# Side-chain substitutions in an antibody Fv directed at PH0637

An acidic protein surface poses a chemical problem: its carboxylates are well solvated, and a binder that covers them must replace the hydrogen bonds they made to water. The site studied here, on the UPF0111 protein PH0637 of Pyrococcus horikoshii, spread several aspartates across helices and loops, with little hydrophobic surface between them.

Target sequence: MIKMQVWKKLFAKSPFKPLIRHAEVVVQTVETLEKALDSWARGDYENMKEYAKKVDDLEDIADKIKSELRDSITSKLLMPVQRTDILEYLHMQDKIADAAEDTAKWLLIKRNLDSIPNDIKDIILKMGKESIKAAKLVYEAIKQLDNVLESGFAEKEIKKEYKIIKQIEEVESKIDGLDSKLMEIVFTSELDWKDGLYILNIARTLSNISDKAKDTAERIRVLMNK

Starting Fv: VH: QVQLVQSGAEVKKPGASVKVSCETSGYTFTEYGISWVRQAPGHGLEWMGWISAYNGRTNYAQKLQGRVTMTTDTSTSTAYMELRSLRSDDTAVYYCARTSYLPGDWVRFDYWGQGTLVTVSS VL: DIQMTQSPSSVSASVGDRVTITCRASQSISRYLAWFQHKPGKAPKLLIYKASTLESGVPSRFSGSGSGTDFTLTISSLQPEDFATYYCQQYNTYPYTFGQGTRLEIK

This is the structural model for those sequences.
């Protein structure tokens, strides 16, 4: 009864509405991470810590929404779309929030950033801004997929979808370029090894945000072709 | 108009302390930091350290660590630099300068105080 | 600490001359270099930041270039008010060290 009521409410107009709800929380998570990164770069540990805690709370909310949807989809509900495609999309989209939480955890480890050069801090901030852009584009992409379905796969709406997907790929490519530049600076500078490891792990988690955004965009491409 | 106005010249004995003030106006004090730079006679500029007006965090040049204290008073938009255990080689003109505390394009010393001569003589 | 070495230590020049001052860092500072003009009895004045960006209100005859370890300040046509001491400063890594200065004197 409760599962059937939830399914009818969530899928009454579109099988993608629950994924859009999850994406909203993922965007909030990444936006909160940006505030943590800004505080981190300023050397404001207390505000950074407060935002990092909020990132963790929002990731927990995203995980709860994922669990509810997974339980609703994988039980005895009849779905208008393939269950495995929806679950795979949900899995990839949730990994964006996971990566944002990983970044926040790494920010907490070092209280004093005076040993970190300004050129390194600037690249990390640029990677953060692009990662947030990628996550926001994923949100737009899942909303646009809903429009594609409602239009009966109108060519105009499909073209808009591919344009958003291409933008996600371009942002991911830009982050890869920034990551490569950062790696060169870290390995060719006189940075302490612990500071280097710290910075490269932050960069890796930021790159994971855009990687998972790209992976999520590929799931939309699959959904649209079926 | 951004202004930094420093306290007047001081003459001190070795072993004494000096506290130089830097009163700011024309901008939001808590959005920037204040750096302190000195110049001894016949020498170049030497960065002493800085303080964030936002949260009071400091970074001091290692050679001055333990002898220098930088503070701010947000109610008067004023920064202070105190140098203790003065020596004759601390004779210098002391400048305050506004600095961005964000890395990158914002970190620059765009406005300076007029300077304060501190003379340390026996 | 990053050592900043300026060259030459002094230069004599006439009004209208082109003057070039160089600054070398002991390790890469990317583009995080500033140039200051300092006249006796006055506060230092910021001319250029981020290696090549001209500060607002600074005449266009001043220009900066460089990245990494080697940087240049150029005055394209020297004016009477340009006779001063010039300092470079790195601001990539604490402490934010200055060069020793270059004194620009009238010939």
């Amino acid at each position: 009864m409760i599962k059937m009521q939830v399914w009818k409410k969530l899928f009454a107009k579109s099988p993608f509405k629950p994924l859009i709800r999850h994406a909203e929380v993922v965007v909030q998570t990444v936006e909160t991470l940006e505030k943590a990164l800004d505080s981190w770069a300023r050397g404001d540990y207390e505000n950074m810590k407060e935002y990092a805690k909020k990132v963790d709370d929002l990731e927990d909310i995203a995980d709860k929404i994922k669990s509810e949807l997974r339980d609703s989809i994988t039980s005895k509900l009849l779905m208008p779309v393939q269950r495995t495609d929806i679950l795979e999309y949900l899995h990839m989209q949730d990994k964006i929030a996971d990566a944002a939480e990983d970044t926040a955890k790494w920010l907490l480890i070092k209280r004093n950033l005076d040993s970190i050069p300004n050129d390194i801090k600037d690249i990390i901030l640029k990677m953060g801004k692009e990662s947030i852009k990628a996550a926001k584009l994923v949100y737009e992409a899942i909303k646009q997929l809903d429009n594609v379905l409602e239009s009966g796969f109108a060519e105009k709406e499909i073209k808009k979808e591919y344009k958003i997907i291409k933008q996600i790929e371009e942002v991911e490519s830009k982050i890869d370029g920034l990551d490569s530049k950062l790696m060169e600076i870290v390995f060719t500078s006189e940075l302490d090894w612990k500071d280097g490891l710290y910075i490269l792990n932050i960069a890796r988690t930021l790159s994971n945000i855009s990687d998972k955004a790209k992976d999520t965009a590929e799931r939309i491409r699959v959904l649209m072709n079926k | 108009q951004v202004q930094l106005v420093q306290s007047g010249a001081e003459v001190k004995k070795p072993g004494a302390s000096v506290k130089v003030s830097c009163e700011t106006s024309g901008y939001t004090f808590t959005e920037y930091g204040i750096s302190w730079v000195r110049q001894a006679p016949g020498h170049g500029l030497e960065w002493m350290g800085w303080i964030s007006a936002y949260n009071g965090r400091t970074n001091y040049a290692q050679k001055l660590q333990g002898r220098v204290t930088m503070t701010t008073d947000t109610s008067t938009s004023t920064a202070y630099m105190e140098l203790r255990s003065l020596r004759s080689d601390d004779t210098a003109v002391y400048y305050c300068a506004r600095t961005s505390y964000l890395p990158g394009d914002w970190v620059r010393f765009d406005y300076w105080g007029q300077g304060t001569l501190v003379t340390v003589s026996s | 600490d990053i050592q900043m070495t300026q060259s030459p230590s002094s230069v004599s020049a006439s009004v209208g001359d082109r003057v070039t001052i160089t600054c070398r860092a002991s390790q890469s500072i990317s583009r995080y270099l500033a140039w200051f003009q300092h006249k006796p009895g006055k506060a230092p004045k910021l001319l250029i930041y981020k290696a090549s960006t001209l500060e607002s209100g600074v005449p266009s005859r001043f220009s900066g270039s460089g990245s990494g370890t080697d940087f240049t300040l150029t005055i394209s046509s020297l004016q009477p008010e340009d006779f001063a001491t010039y300092y470079c400063q790195q601001y990539n890594t604490y402490p934010y060290t200055f060069g020793q200065g270059t004194r620009l004197e009238i010939k």

All structures were computed, and every statement about binding rested on a prediction rather than a measurement. The prefixes H: and L: mark the binder's heavy and light chains, and unprefixed residues belong to the target. Numbering is sequential along each chain.

## 1. H:R57Y, H:G104L and L:N92Y

Predicted binding was far weaker with H:R57Y, H:G104L and L:N92Y. Originally, H:Arg57 formed a salt bridge with Asp114, H:Gly104 grazed Asn118 and Asp122, and L:Asn92 hydrogen-bonded to the backbone of Asn118 and Asp119. The variant could not be placed reliably, so lost polar bonds and crowding remained only plausible causes. The starting Fv stayed the working design.

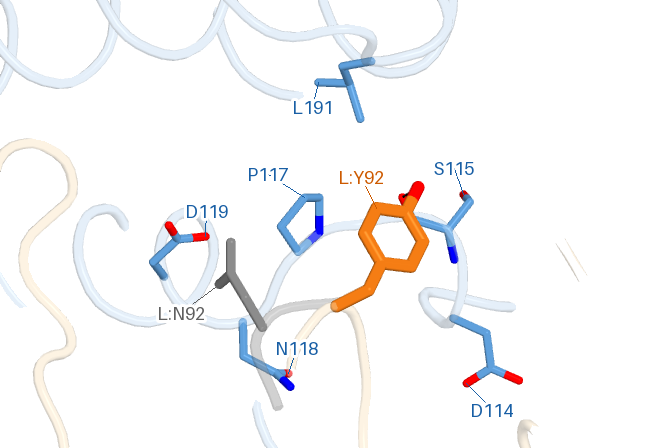
L:N92Y is shown with the old side chain in gray, the new in orange, and target residues, including Asn118 and Asp119, in blue. In every panel, a dashed line is a polar contact in that particular model; a bond that most other predictions lack is treated as absent in the text.

## 2. H:N59H, L:S30H and L:Y91L

The mutations H:N59H, L:S30H and L:Y91L were predicted to be harmless but brought no gain, and were not kept. H:His59 preserved the hydrogen bond to Asp114, and L:Leu91 still bonded to Asn118 through its backbone. L:His30 added a hydrogen bond to Lys181, perhaps offset by the loss of one between L:Tyr32 and Asp122.

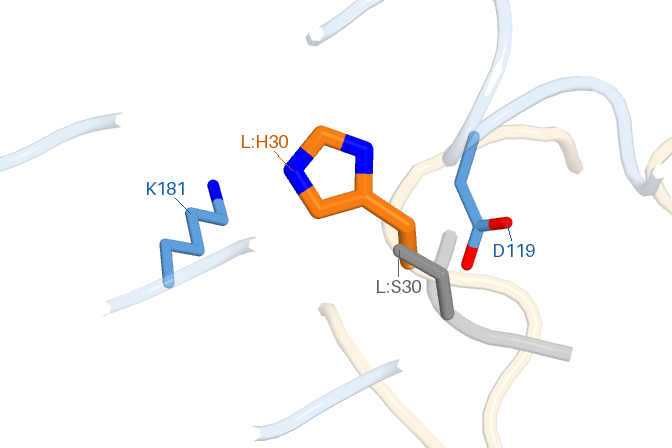
L:S30H appears with Asp119 and Lys181.

## 3. H:E31D, H:D105N and L:R31S

The calculation favored H:E31D, H:D105N and L:R31S, and all entered the working design. None of these positions held a stable target contact before or after, so direct contacts did not explain the gain. Elsewhere, H:Pro103 settled against Leu125, and H:Trp106 against Asn118 and Lys121, suggesting a better-seated CDR-H3 loop.

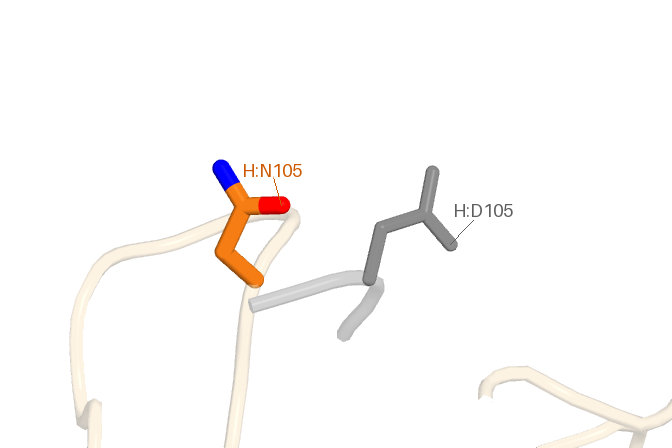
H:D105N is shown with no target residue near enough to draw.

## 4. H:N105D, L:S31D and L:T93Y

Introducing H:N105D, L:S31D and L:T93Y left predicted binding about the same. L:Tyr93 rested on Pro117, which threonine had only brushed, while neither aspartate engaged the target. Hydrogen bonds from H:Tyr54 to Asp44 and from the H:Gly104 backbone to Asp122 disappeared, possibly cancelling the added packing. The variant was set aside.

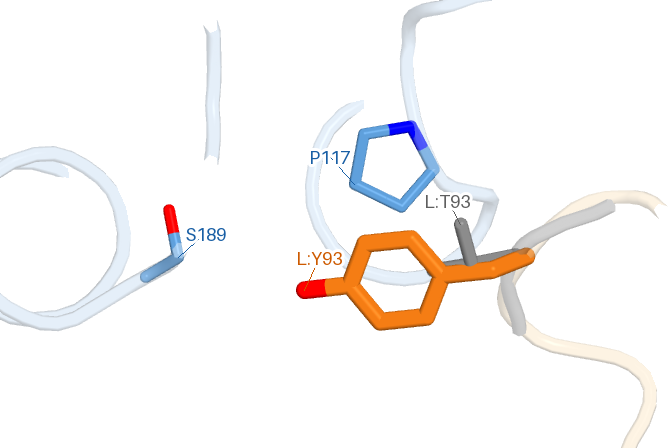
L:T93Y is drawn beside Pro117 and Ser189.

## 5. H:N105D, L:S30N and L:T93Y

The combination of H:N105D, L:S30N and L:T93Y was expected neither to enhance nor to reduce affinity. Tyrosine again met Pro117, but L:Asn30 lay against Asp119 without the hydrogen bond that serine had supplied. This looked like an even exchange, and the working design stood.

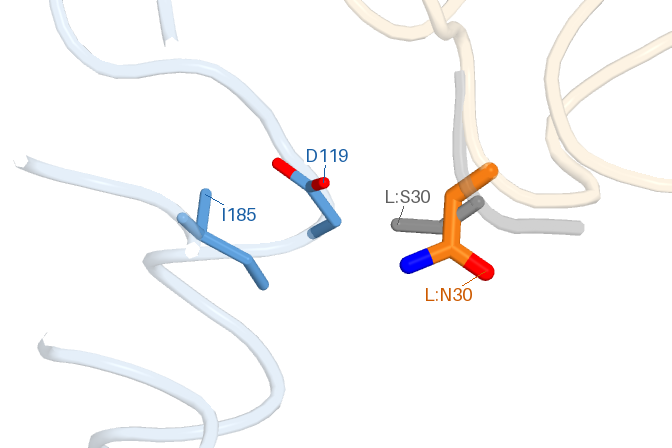
L:S30N is shown with Asp119 and Ile185.

## 6. H:Y54K and H:G104R

The variant carrying H:Y54K and H:G104R was expected to be a weaker binder and was dropped. H:Lys54 replaced tyrosine's hydrogen bonds to Asp44 and Asn47 with a salt bridge to Asp44. H:Arg104 paired with Glu34 and Asp38 but lacked glycine's backbone bond to Asp122, and both H:Pro103 and H:Trp106 lost packing. The new ion pairs apparently did not repay the disturbance to CDR-H3.

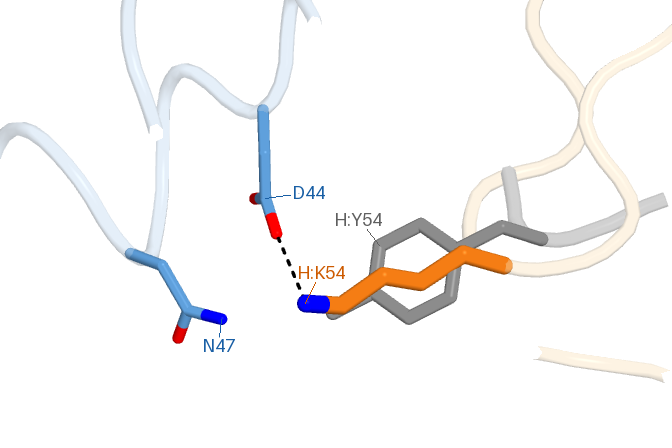
H:Y54K appears beside Asp44 and Asn47.

## 7. H:N105D, L:S31D and L:T93W

With H:N105D, L:S31D and L:T93W, predicted binding was slightly stronger, and this became the working design. Where threonine had skimmed Pro117, L:Trp93 covered Pro117, Ser189 and Leu191. The variant differed from that of step 4 only in having tryptophan for tyrosine, so the small advantage probably reflected the broader reach of the indole ring.

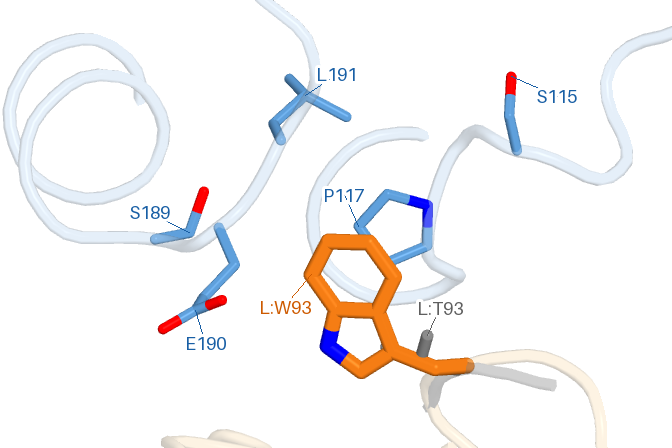
L:T93W is shown among target residues including Pro117, Ser189 and Leu191.

## 8. H:N55T, H:L102W, H:W106E and L:Y96L

Together, H:N55T, H:L102W, H:W106E and L:Y96L were predicted to be harmful, and none was retained. H:Trp106 had contacted Ala41, Asn118 and Lys121 and hydrogen-bonded to Asp122, whereas glutamate, a poor match for nearby acids, made no lasting contact. L:Leu96 could not reproduce tyrosine's hydrogen bond to Asn118, and H:Thr55 stayed peripheral. H:Trp102 spread over Asp38, Ala41, Arg42 and Leu125, but seemingly could not compensate.

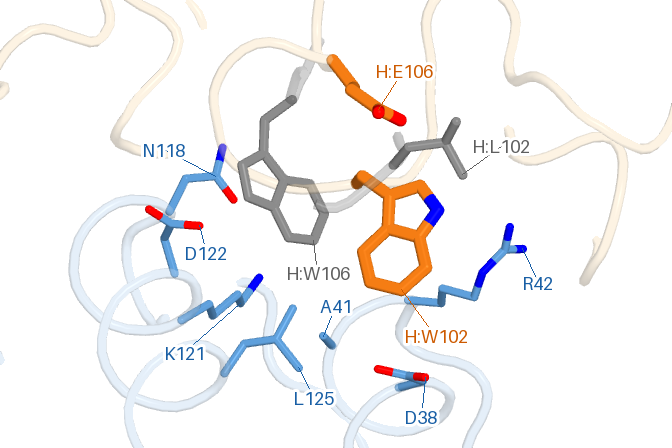
H:W106E and H:L102W are drawn with target residues including Ala41, Arg42, Asn118 and Asp122.

## 9. H:R108P, L:S28R and L:W93Y

The calculation was indifferent to H:R108P, L:S28R and L:W93Y, which were not adopted. L:Tyr93 kept Pro117 but gave up Ser189 and Leu191, suggesting that those outer contacts mattered only modestly. H:Pro108, like the arginine before it, had no stable partner, and L:Arg28 merely approached Thr188.

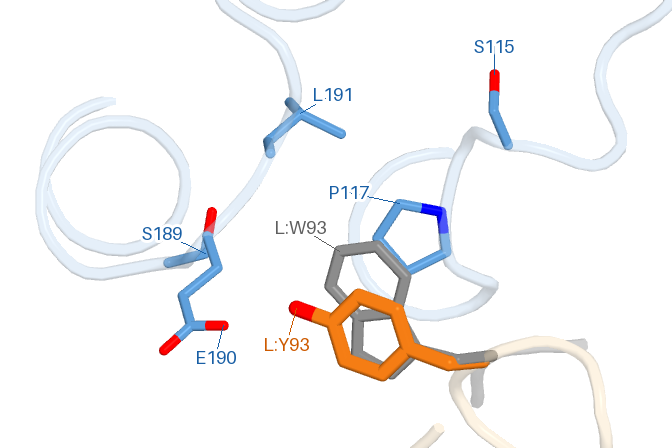
L:W93Y appears with Pro117, Ser189, Leu191 and their neighbors.

## 10. H:Y54H, L:Y32Q, L:Y91H and L:W93K

Expected affinity hardly changed with H:Y54H, L:Y32Q, L:Y91H and L:W93K, so the working design remained. The replacements largely took over existing roles: H:His54 contacted Asp44, L:Gln32 kept the hydrogen bond to Asp122, and L:His91 kept the backbone bond to Asn118. L:Lys93 lay along Pro117 and bonded to the Glu190 backbone. New hydrogen bonds from CDR-H2 may have balanced contacts lost by H:Trp106.

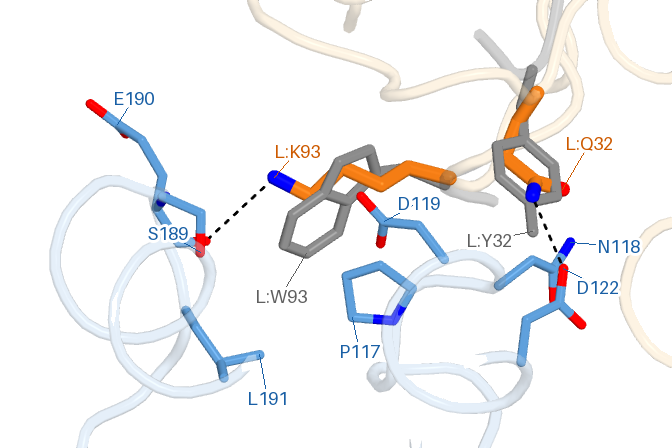
L:Y32Q and L:W93K are shown with target residues including Pro117, Asp122 and Glu190.

## 11. H:G56K, H:L102K, L:S28R and L:W93Y

The mutations H:G56K, H:L102K, L:S28R and L:W93Y were expected to enhance affinity and were carried forward. H:Lys102 leaned on Arg42, which leucine had scarcely reached, presumably using its methylene chain since both residues are cationic. H:Pro103 also regained Arg42, while L:Tyr93 retained only Pro117. H:Lys56 and L:Arg28 made no persistent contact, although added positive charge may have suited the acidic surface. No single mutation was isolated as the cause.

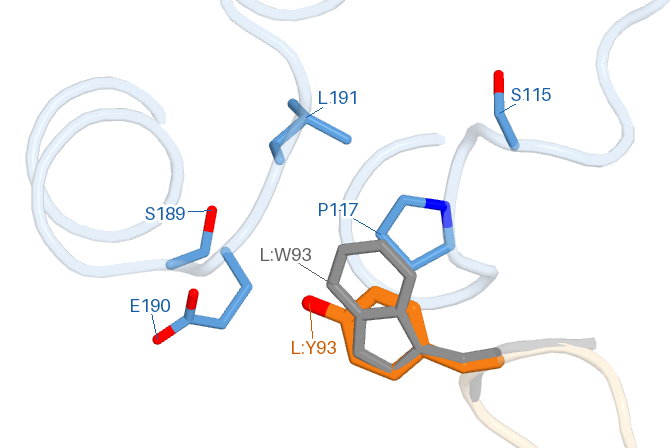
L:W93Y is drawn against Ser115, Pro117, Ser189, Glu190 and Leu191.

## 12. H:K102Y and H:P103D

The pair H:K102Y and H:P103D was disfavored by the calculation and discarded. H:Tyr102 still met Arg42, but H:Asp103 surrendered proline's packing against Arg42 and Leu125. Both it and H:Asp105 now sat near Asp122, which lost its bond to the H:Gly104 backbone. Charge repulsion and a less constrained loop were likely explanations, and a new salt bridge between L:Arg28 and Asp119 did not rescue the variant.

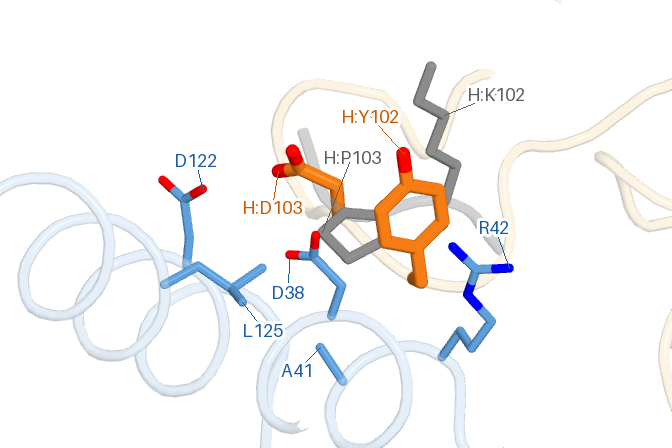
H:P103D and H:K102Y appear with target residues including Arg42, Asp122 and Leu125.

## 13. H:W106H and L:N92Y

Combining H:W106H with L:N92Y was expected to reduce affinity sharply, and neither was kept. H:His106 retained the hydrogen bond to Asp122 but none of tryptophan's packing. L:Tyr92 kept the main-chain pairing with Asn118 and a bond to Asp119, yet lost the bonds that asparagine's amide had made to their backbone. Either loss could have been responsible, although both variants containing L:N92Y fared very poorly.

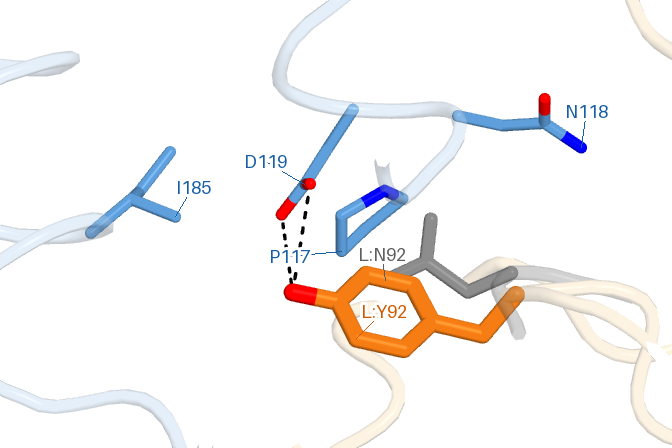
L:N92Y is shown with Pro117, Asn118, Asp119 and Ile185.

## 14. H:K56G and L:R28Y

Predicted binding was essentially unchanged by H:K56G and L:R28Y, and the working design was retained. Neither outgoing side chain had a stable partner, and L:Tyr28 only grazed Asp119 and Ile185. The two positive charges thus seemed dispensable, pointing indirectly to H:Lys102 as a contributor in step 11.

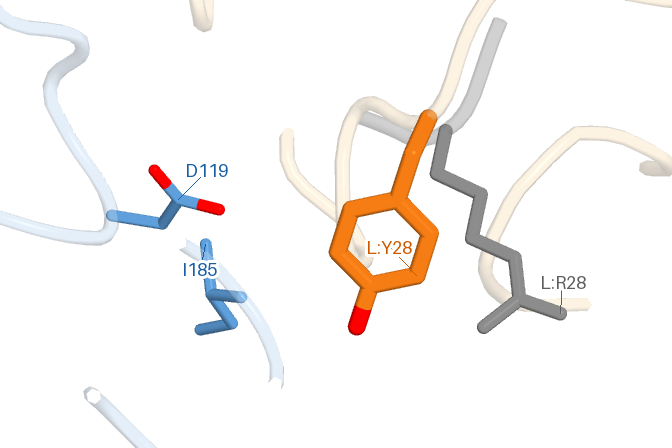
L:R28Y appears beside Asp119 and Ile185.

## The resulting design and the demands of the site

The best design overall came from step 11: VH: QVQLVQSGAEVKKPGASVKVSCETSGYTFTDYGISWVRQAPGHGLEWMGWISAYNKRTNYAQKLQGRVTMTTDTSTSTAYMELRSLRSDDTAVYYCARTSYKPGDWVRFDYWGQGTLVTVSS VL: DIQMTQSPSSVSASVGDRVTITCRASQRISDYLAWFQHKPGKAPKLLIYKASTLESGVPSRFSGSGSGTDFTLTISSLQPEDFATYYCQQYNYYPYTFGQGTRLEIK

It carried H:E31D, H:G56K, H:L102K, L:S28R, L:R31D and L:T93Y relative to the start, with H:Asp105 restored. Its interface was modelled with confidence, and it was expected to be a far stronger binder than the starting Fv.

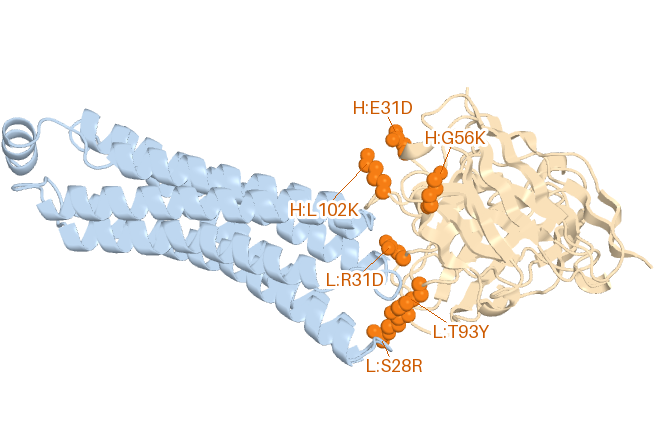
The whole final complex is shown with the target in pale blue, the binder in pale orange, and side chains that differ from the start as orange spheres.

The predictions favored a binder that surrounded Asn118, Asp119 and Asp122 with neutral hydrogen-bonding groups. Because mutations came in sets, individual roles were largely inferred. The interface appeared to rest on the compact amide of L:Asn92 and the large ring of H:Trp106, supported by L:Ser30, L:Tyr32 and L:Tyr96. In CDR-H3, the favored designs kept H:Pro103 for packing and H:Gly104 for its backbone bond, and the best placed H:Lys102 against Arg42. H:Arg57 and H:Asn59 supplied polar partners for Asp114.

The calculation tolerated several large side chains in place of L:Tyr93 over Pro117, and leucine or histidine in place of L:Tyr91, which bonded through its backbone. Histidine could also stand in for H:Tyr54 or H:Asn59, and glutamine for L:Tyr32. It disfavored variants that replaced L:Asn92 or H:Gly104 with bulky residues, shrank H:Trp106, or put a carboxylate beside Asp122, even when they gained contacts elsewhere.